# Mutating a minibinder against a MerR family regulator

The target was a MerR family transcriptional regulator from Paenibacillus.

Target sequence: MRTARNGLSCLPCGGRSHGLFFHRMLCCVAVISMFRIGDFSKSTQVSIRMLRYYDEVGLLKPARVDELTGYRLYSIDQIPVIQQIILLRDMEFNVAEIACALANWEDSFIIGQLENKKKEIHAAIRRELEHIAKIEVAIKDQTESHCPVYRPSHSD

Starting binder, the first template: MSLEEIMREVLREVAKKGIPDNLEDYIEALKKVLEEVAKKHGMSPLSKKVVLSVLILTAKKAFKELDD

Backbone model:
């Protein structure tokens, strides 16, 4: 005969204590919180190719490589790291800039890096506007040089 | 705080409240406590989703072993 009382009974633990079940959960969670590259890719929505690239360039290496199987294993604690990498990549930080940010992820330092990237982009925008202006001058020059005076072959 | 430490905190908090005697109620307890802990530690949505997935899978495994 079994009884449930106040929702506190833990008969699934073999009729013993919450302590045993709690310790079993702790042990199992430690094992299950490691991911092979395929599962890490699915969970983070980062392709296996990108994860291999980040390993190769040193931005995110597997937490462990199983010596017997050679499987790359990522830990759950690397999820915030890959999120930081993707955030910076989307803002067009290069590998070296991302590595620097990962090495010193403090608010004041990261804000400084973002401000520098913003200045860089503004400068690039100014340069592109100058290029457009040069092209417009060339179009005007070419049109004025070709149109007013001479048309070979089909005008007399 | 690492996500592994956060998972341990969730497990401790559920254990303090009493471990339900079935999987579905235990998973509900895990979800409820994780919401509170996630707010406390400012967890990203992705981190919370993956942590929950690991906790659910672990709970299923642990309850299955008791049924054997």
């Amino acid at each position: 005969m079994r009884t449930a009382r106040n929702g506190l009974s833990c008969l699934p633990c073999g009729g013993r204590s919450h302590g045993l079940f709690f310790h079993r959960m702790l042990c199992c969670v430690a094992v299950i919180s490691m991911f092979r590259i395929g599962d890490f890719s699915k969970s983070t929505q980062v392709s296996i190719r990108m994860l291999r690239y980040y390993d190769e360039v040193g931005l995110l290496k597997p937490a462990r490589v199983d010596e017997l199987t050679g499987y790359r294993l990522y830990s759950i604690d690397q999820i915030p790291v890959i999120q930081q990498i993707i955030l910076l990549r989307d803002m067009e930080f290069n590998v070296a800039e991302i590595a620097c940010a990962l090495a010193n992820w403090e608010d004041s330092f990261i804000i400084g890096q973002l401000e520098n990237k913003k200045k860089e982009i503004h400068a690039a925008i100014r340069r592109e506007l100058e290029h457009i202006a040069k092209i417009e001058v060339a179009i005007k020059d070419q049109t004025e040089s070709h149109c007013p005076v001479y048309r070979p072959s089909h005008s007399d | 705080m690492s996500l592994e430490e956060i998972m341990r905190e969730v497990l401790r908090e559920v254990a303090k409240k009493g471990i339900p005697d079935n999987l579905e109620d235990y998973i509900e307890a895990l979800k409820k406590v994780l919401e509170e802990v996630a707010k406390k530690h400012g967890m990203s949505p992705l981190s919370k989703k993956v942590v929950l997935s690991v906790l659910i899978l672990t709970a299923k495994k642990a309850f299955k072993e008791l049924d054997d």

Every structure and binding verdict here came from computation, not measurement.

## Design 1: Y26N

The Y26N form was predicted to perform far worse than the template. Tyr26, on binder helix 2, had rested against target Phe21 and Met25. A small, polar asparagine probably could not cover that hydrophobic pair, and the variant could not be placed reliably.

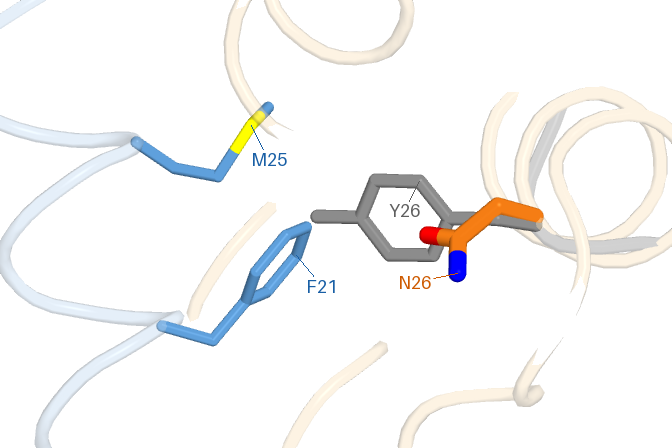
Y26N laid onto the template's pose beside target Phe21 and Met25, with the old side chain gray, the new orange and target residues blue. In every panel, a dashed line is a polar contact in that particular model; the discussion ignores those that don't recur across predictions.

## Design 2: L3Y, L57A, E65K

This variant's predicted affinity fell sharply, and its position was uncertain. Binder Leu3 had contacted target Ile76 and Pro80, Leu57 had met target Ile32, and Glu65 had formed a salt bridge with target Arg24. Crowding, lost packing or charge repulsion could each have contributed.

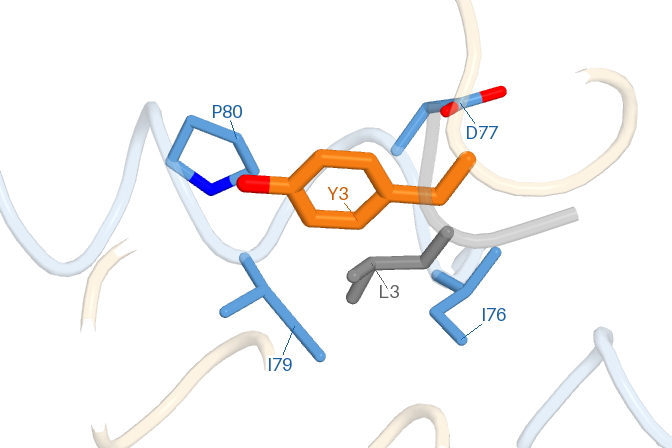
L3Y beside target Ile76, Asp77, Ile79 and Pro80.

## Design 3: R12K, S44D, K61I

The prediction classed these mutations together as strongly affinity-reducing. Binder Arg12 and Lys61 had lain against target Phe22 and Cys28 respectively, while Ser44 hydrogen-bonded to target Gln83. With no dependable complex, I could not tell which change mattered.

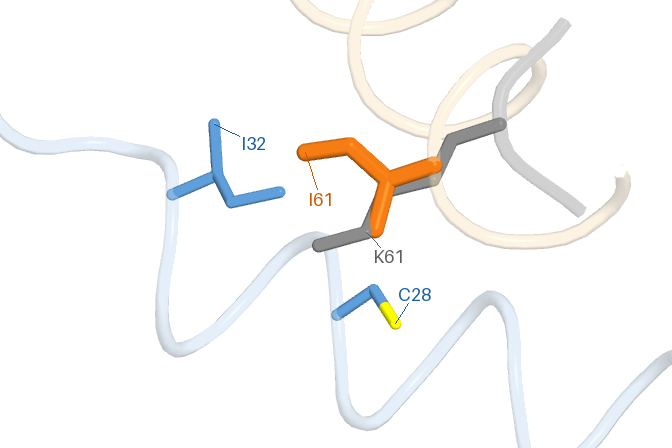
K61I beside target Cys28 and Ile32.

## Design 4: G18F, L46M, L55T

The combined effect on modelled binding was strongly negative. Binder Leu46 had sat against target Ile79 and Gln83, whereas Gly18 and Leu55 only grazed the target. No trustworthy pose emerged, and the cause could lie in either the interface or the binder's fold.

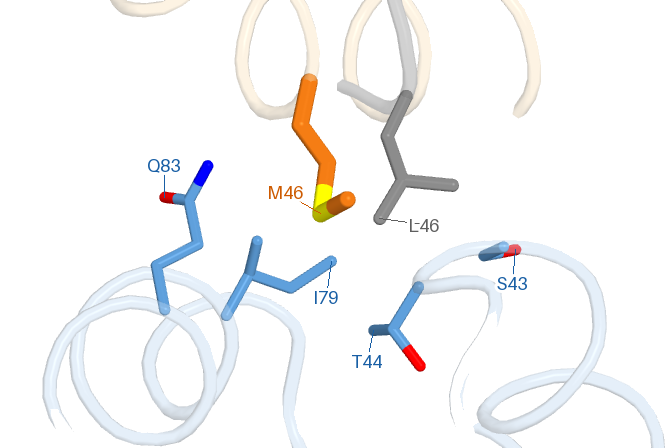
L46M beside target Ser43, Thr44, Ile79 and Gln83.

## Design 5: L3F

The L3F form performed far worse than the template in the prediction, without settling convincingly on the target. I suspect the rigid ring fitted poorly where the leucine, on binder helix 1, had met target Ile76 and Pro80.

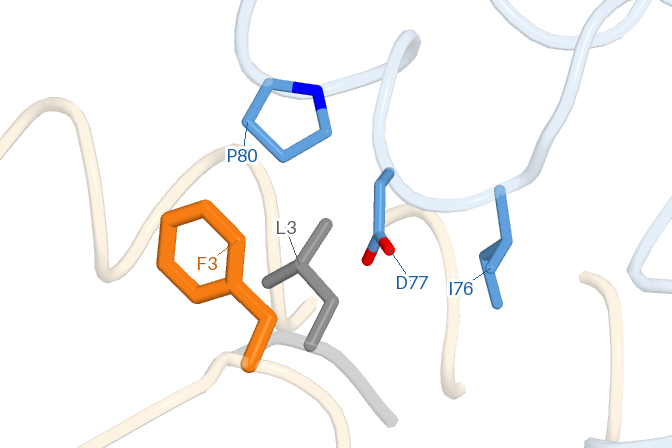
L3F beside target Ile76, Asp77 and Pro80.

## Design 6: L11I

The L11I variant's predicted affinity increased, and it became the template. On binder helix 1, isoleucine kept leucine's contacts with target Phe22, Met25 and Leu26 and added Val29. Binder Ala15 also gained target Phe22, and binder Ala62 gained target Arg24 and Met25. Branching nearer the backbone may have seated the helices more snugly.

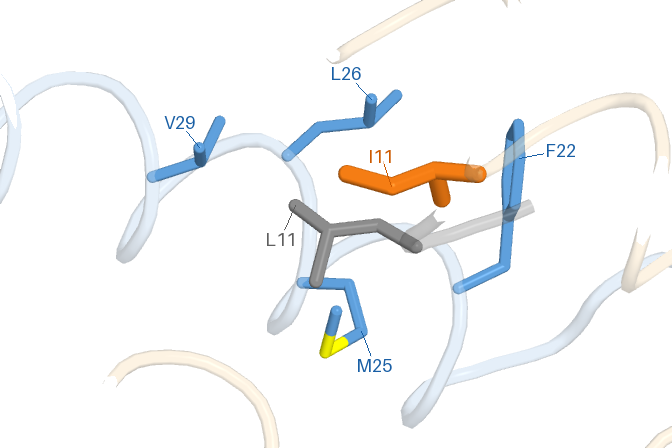
L11I beside target Phe22, Met25, Leu26 and Val29.

## Design 7: K16F, P20M, L55V

This set was computed to be strongly affinity-reducing and gave no reliable complex. Binder Lys16 and Pro20 had lacked steady target contacts, and Leu55 only brushed target Met25 and Val29, so the contacts did not explain the loss.

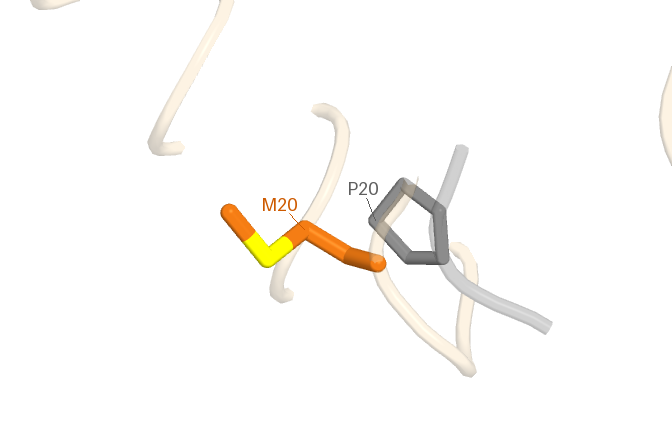
P20M, with no target residue near enough to draw.

## Design 8: D21E, T58A, L66M

The joint effect on predicted binding was positive, and all three mutations entered the template. On binder helix 3, Ala58 retained target Met25, Cys28 and Val29, and Met66 retained target Leu20 and Phe21. Binder loop residue 21 still made no steady contact. Alanine favors helices and methionine is flexible, but the unchanged partners gave no grounds to credit any one mutation.

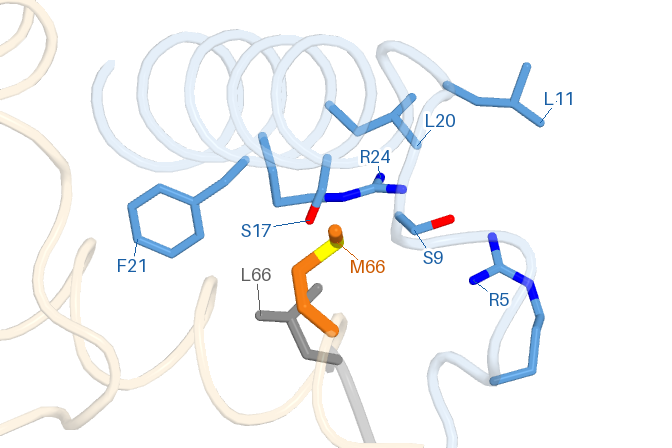
L66M with nearby target residues, including Leu20, Phe21 and Arg24.

## Design 9: E4S, I11V, L46Q

This form was predicted to perform on a par with the template, which stayed. Binder Ser4 replaced a like-charge pairing with an extra hydrogen bond to target Asp77, while Val11 lost target Val29. Binder Gln46 traded packing against target Ile79 and Gln83 for a hydrogen bond to the target's Ser43 backbone. Gains and losses may have cancelled.

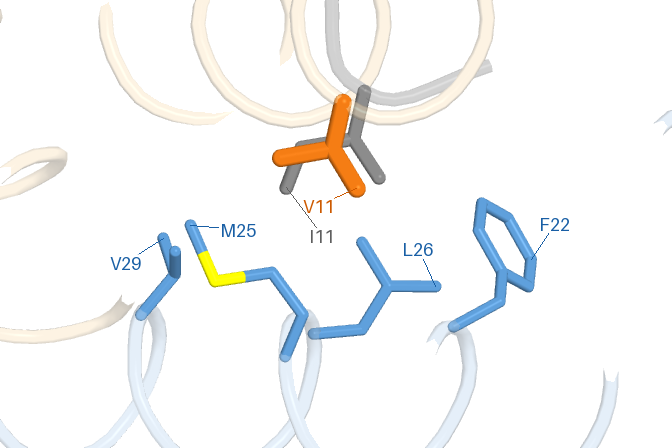
I11V beside target Phe22, Met25, Leu26 and Val29.

## Design 10: L46Q

With L46Q alone, predicted affinity decreased. The glutamine hydrogen-bonded to target Gln83 and the Thr44 backbone but lost target Ile79. Polar bonds apparently did not repay the hydrophobic contact, suggesting that the accompanying mutations in design 9 had compensated.

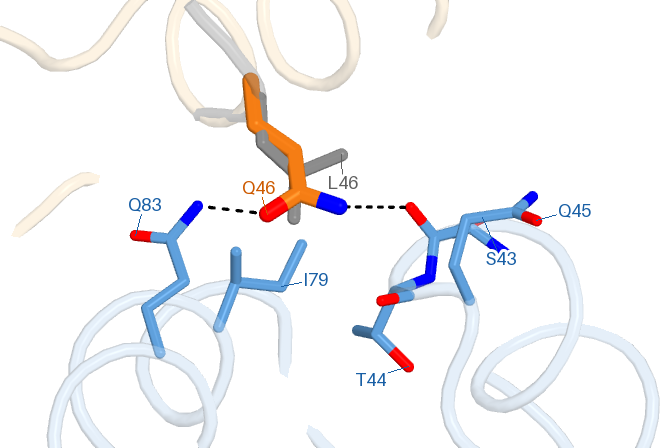
L46Q beside target Ser43, Thr44, Gln45, Ile79 and Gln83.

## Design 11: L3Y

L3Y came out as affinity-reducing in the prediction. Tyrosine kept leucine's contacts and added packing against target Asp77, but neighboring binder Glu4 lost its backbone hydrogen bond to that residue. As with phenylalanine, a ring seemed awkward here.

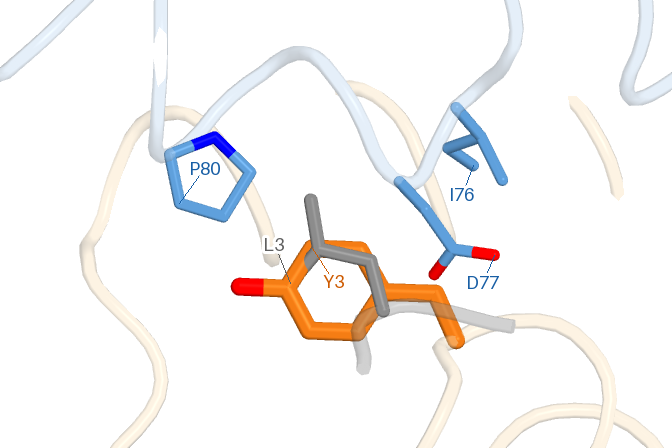
L3Y beside target Ile76, Asp77 and Pro80.

## Design 12: L46Q, V50I, A62V

The effect of these mutations on computed binding was strongly negative. Binder Gln46 only skimmed target Gln83, binder Ser44 lost its hydrogen bond there, and Ile50 lost target Phe35, although Val62 gained target Cys28. Extra bulk along helix 3 may have compounded the cost of L46Q.

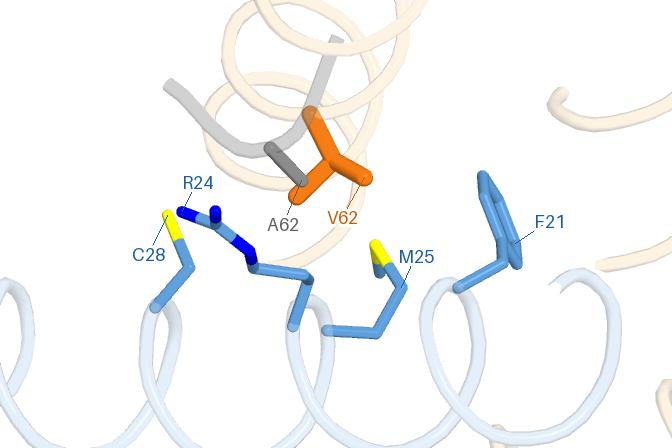
A62V beside target Phe21, Arg24, Met25 and Cys28.

## Design 13: L3I, E4L, G18P

This variant's predicted affinity was maintained, and the template was kept. Binder Ile3 preserved leucine's contacts, Leu4 exchanged target Asp77 for Val29, and Pro18, like the glycine, scarcely reached target His18. In this company, another aliphatic residue at position 3 appeared acceptable.

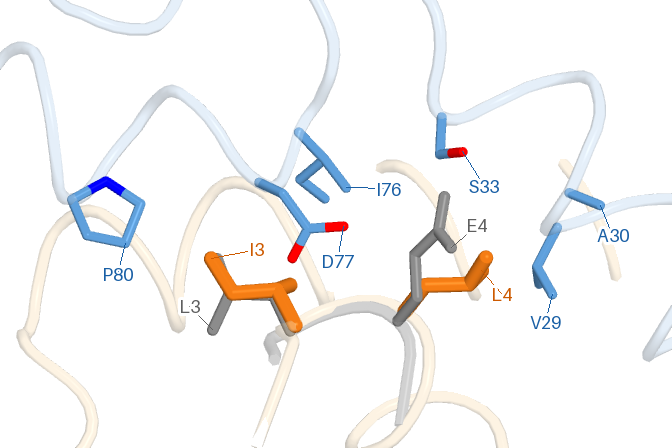
L3I and E4L with target residues including Val29, Ile76, Asp77 and Pro80.

## Design 14: S44R, S47G, E65R

The calculation marked this combination as strongly affinity-reducing. Binder Arg44 lost the hydrogen bond to target Gln83, and Gly47 gave up serine's faint contacts. Binder Arg65 still lay against target Arg24, but like charges replaced the salt bridge, plausibly contributing to the loss.

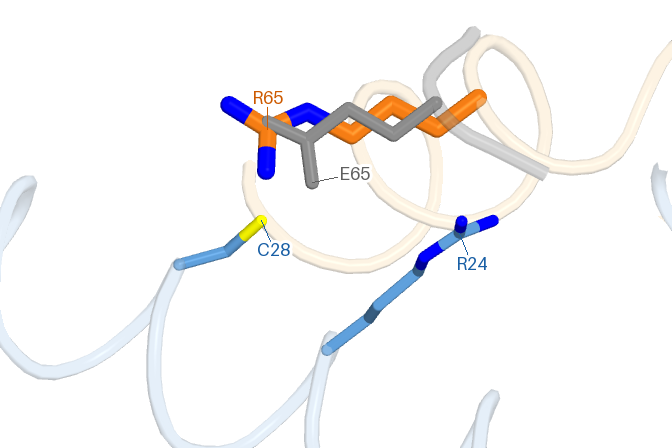
E65R beside target Arg24 and Cys28.

## Design 15: I11V

The effect of I11V on predicted binding was neutral, so Ile11 stayed. Valine held target Phe22, Met25 and Leu26 but not Val29. Isoleucine's advantage over leucine therefore probably owed more to beta-branching, which valine shares, than to that extra contact.

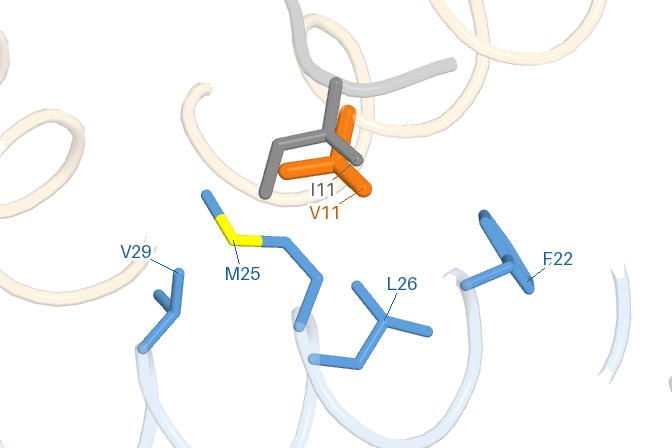
I11V beside target Phe22, Met25, Leu26 and Val29.

## Design 16: A15V

The A15V form was predicted to roughly match the template and was not adopted. The alanine, on binder helix 1, had only brushed target Phe22 in this template. Valine gained packing and a backbone hydrogen bond with target His18, perhaps offset by binder Ile11 losing target Leu26.

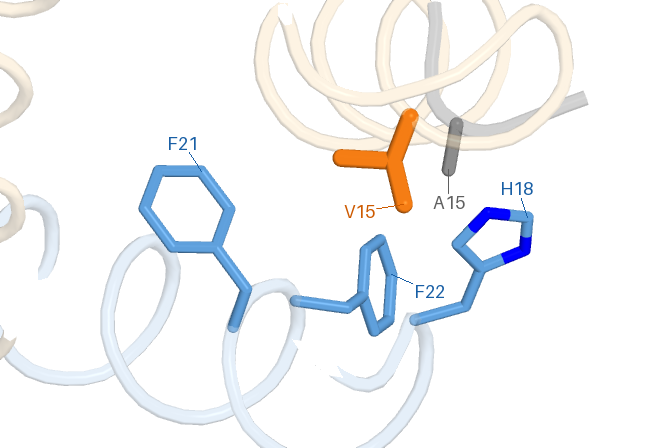
A15V beside target His18, Phe21 and Phe22.

## Design 17: I19L, V54A, K61I

This variant's modelled affinity decreased. Binder Leu19 kept target His18 and Phe21, and Ile61 kept target Cys28. Binder Ala54 held target Ile32 but lost Val29 and Ser33, making the shortened side chain my main suspect, though it was not tested alone.

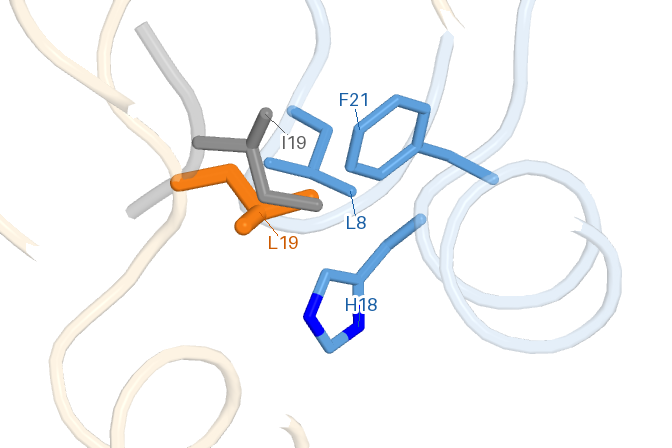
I19L beside target Leu8, His18 and Phe21.

## Design 18: Y26F, L46I, L57G

Together these had a strongly negative effect on predicted binding. Binder Phe26 kept tyrosine's partners and added target Phe22, but Ile46 lost target Ile79 and Gly57 hardly reached target Ile32. Thinner packing and a helix loosened by glycine were both plausible causes.

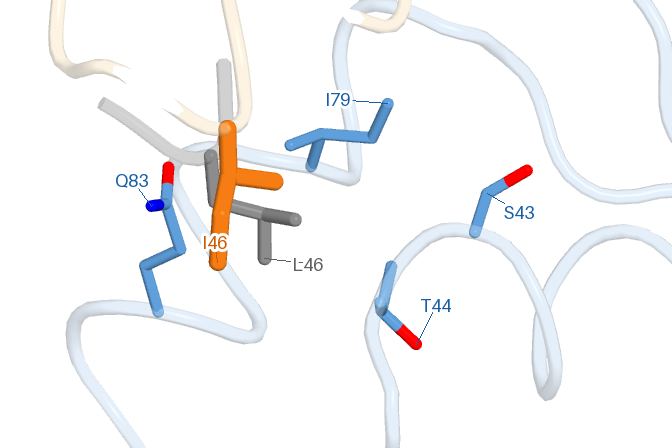
L46I beside target Ser43, Thr44, Ile79 and Gln83.

## Design 19: E4K

E4K was predicted to be affinity-neutral and was not carried forward. Lysine kept the backbone hydrogen bond to target Asp77, removed the like-charge pairing and leaned against target Ile76 and Asp77. Charge at this position apparently mattered little.

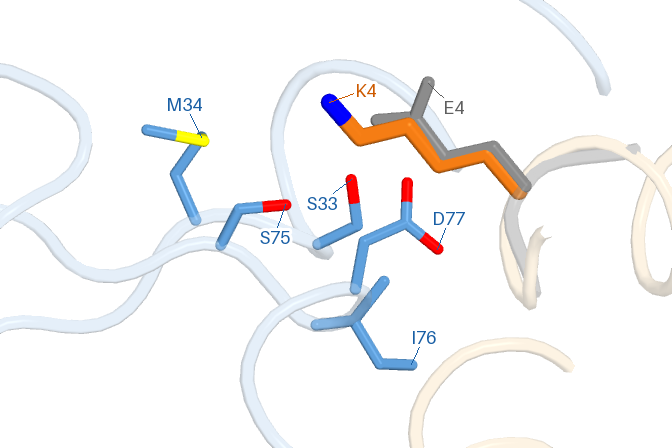
E4K with target residues including Ser75, Ile76 and Asp77.

## What the predictions favor

Design 8 was the best overall. It carried L11I, D21E, T58A and L66M, had a confidently modelled interface, and was predicted to bind far better than the start.

Final sequence: MSLEEIMREVIREVAKKGIPENLEDYIEALKKVLEEVAKKHGMSPLSKKVVLSVLILAAKKAFKEMDD

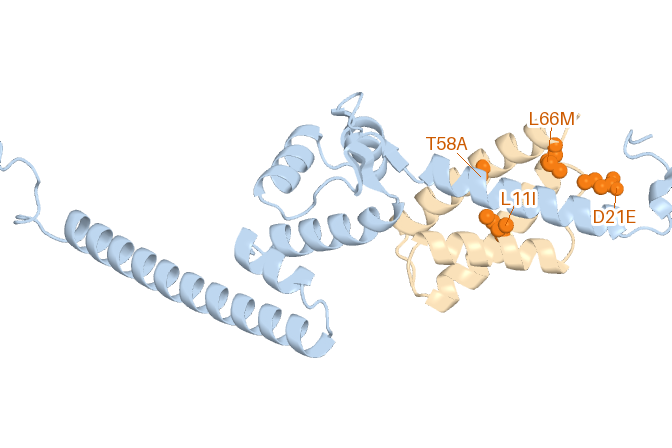
The final complex, with the target pale blue, the binder pale orange and side chains differing from the start as orange spheres.

The predictions favored a closely fitted hydrophobic face against the target's helical stretch from Leu20 to Ser33. On the binder, that meant beta-branched isoleucine or valine at 11 and a large residue such as Tyr26 over target Phe21 and Met25. Binder Ala58 and Met66 suited this face, though they arrived only as a group with Glu21. Binder Val54 and Leu57 covered target Ile32, and combinations that shortened either fared worse.

At the target patch from Ile76 to Gln83, the predictions favored an aliphatic residue at binder position 3 and leucine at 46, reaching target Ile79. The binder's Ser44 hydrogen bond to target Gln83 and its Glu65 salt bridge to target Arg24 also looked worth keeping, on evidence from combined mutations only. Binder positions 4 and 15 tolerated the changes tried.

The clearest things to avoid in the binder were aromatic rings at 3, a small polar residue at 26, and trading Leu46's hydrophobic contact for hydrogen bonds.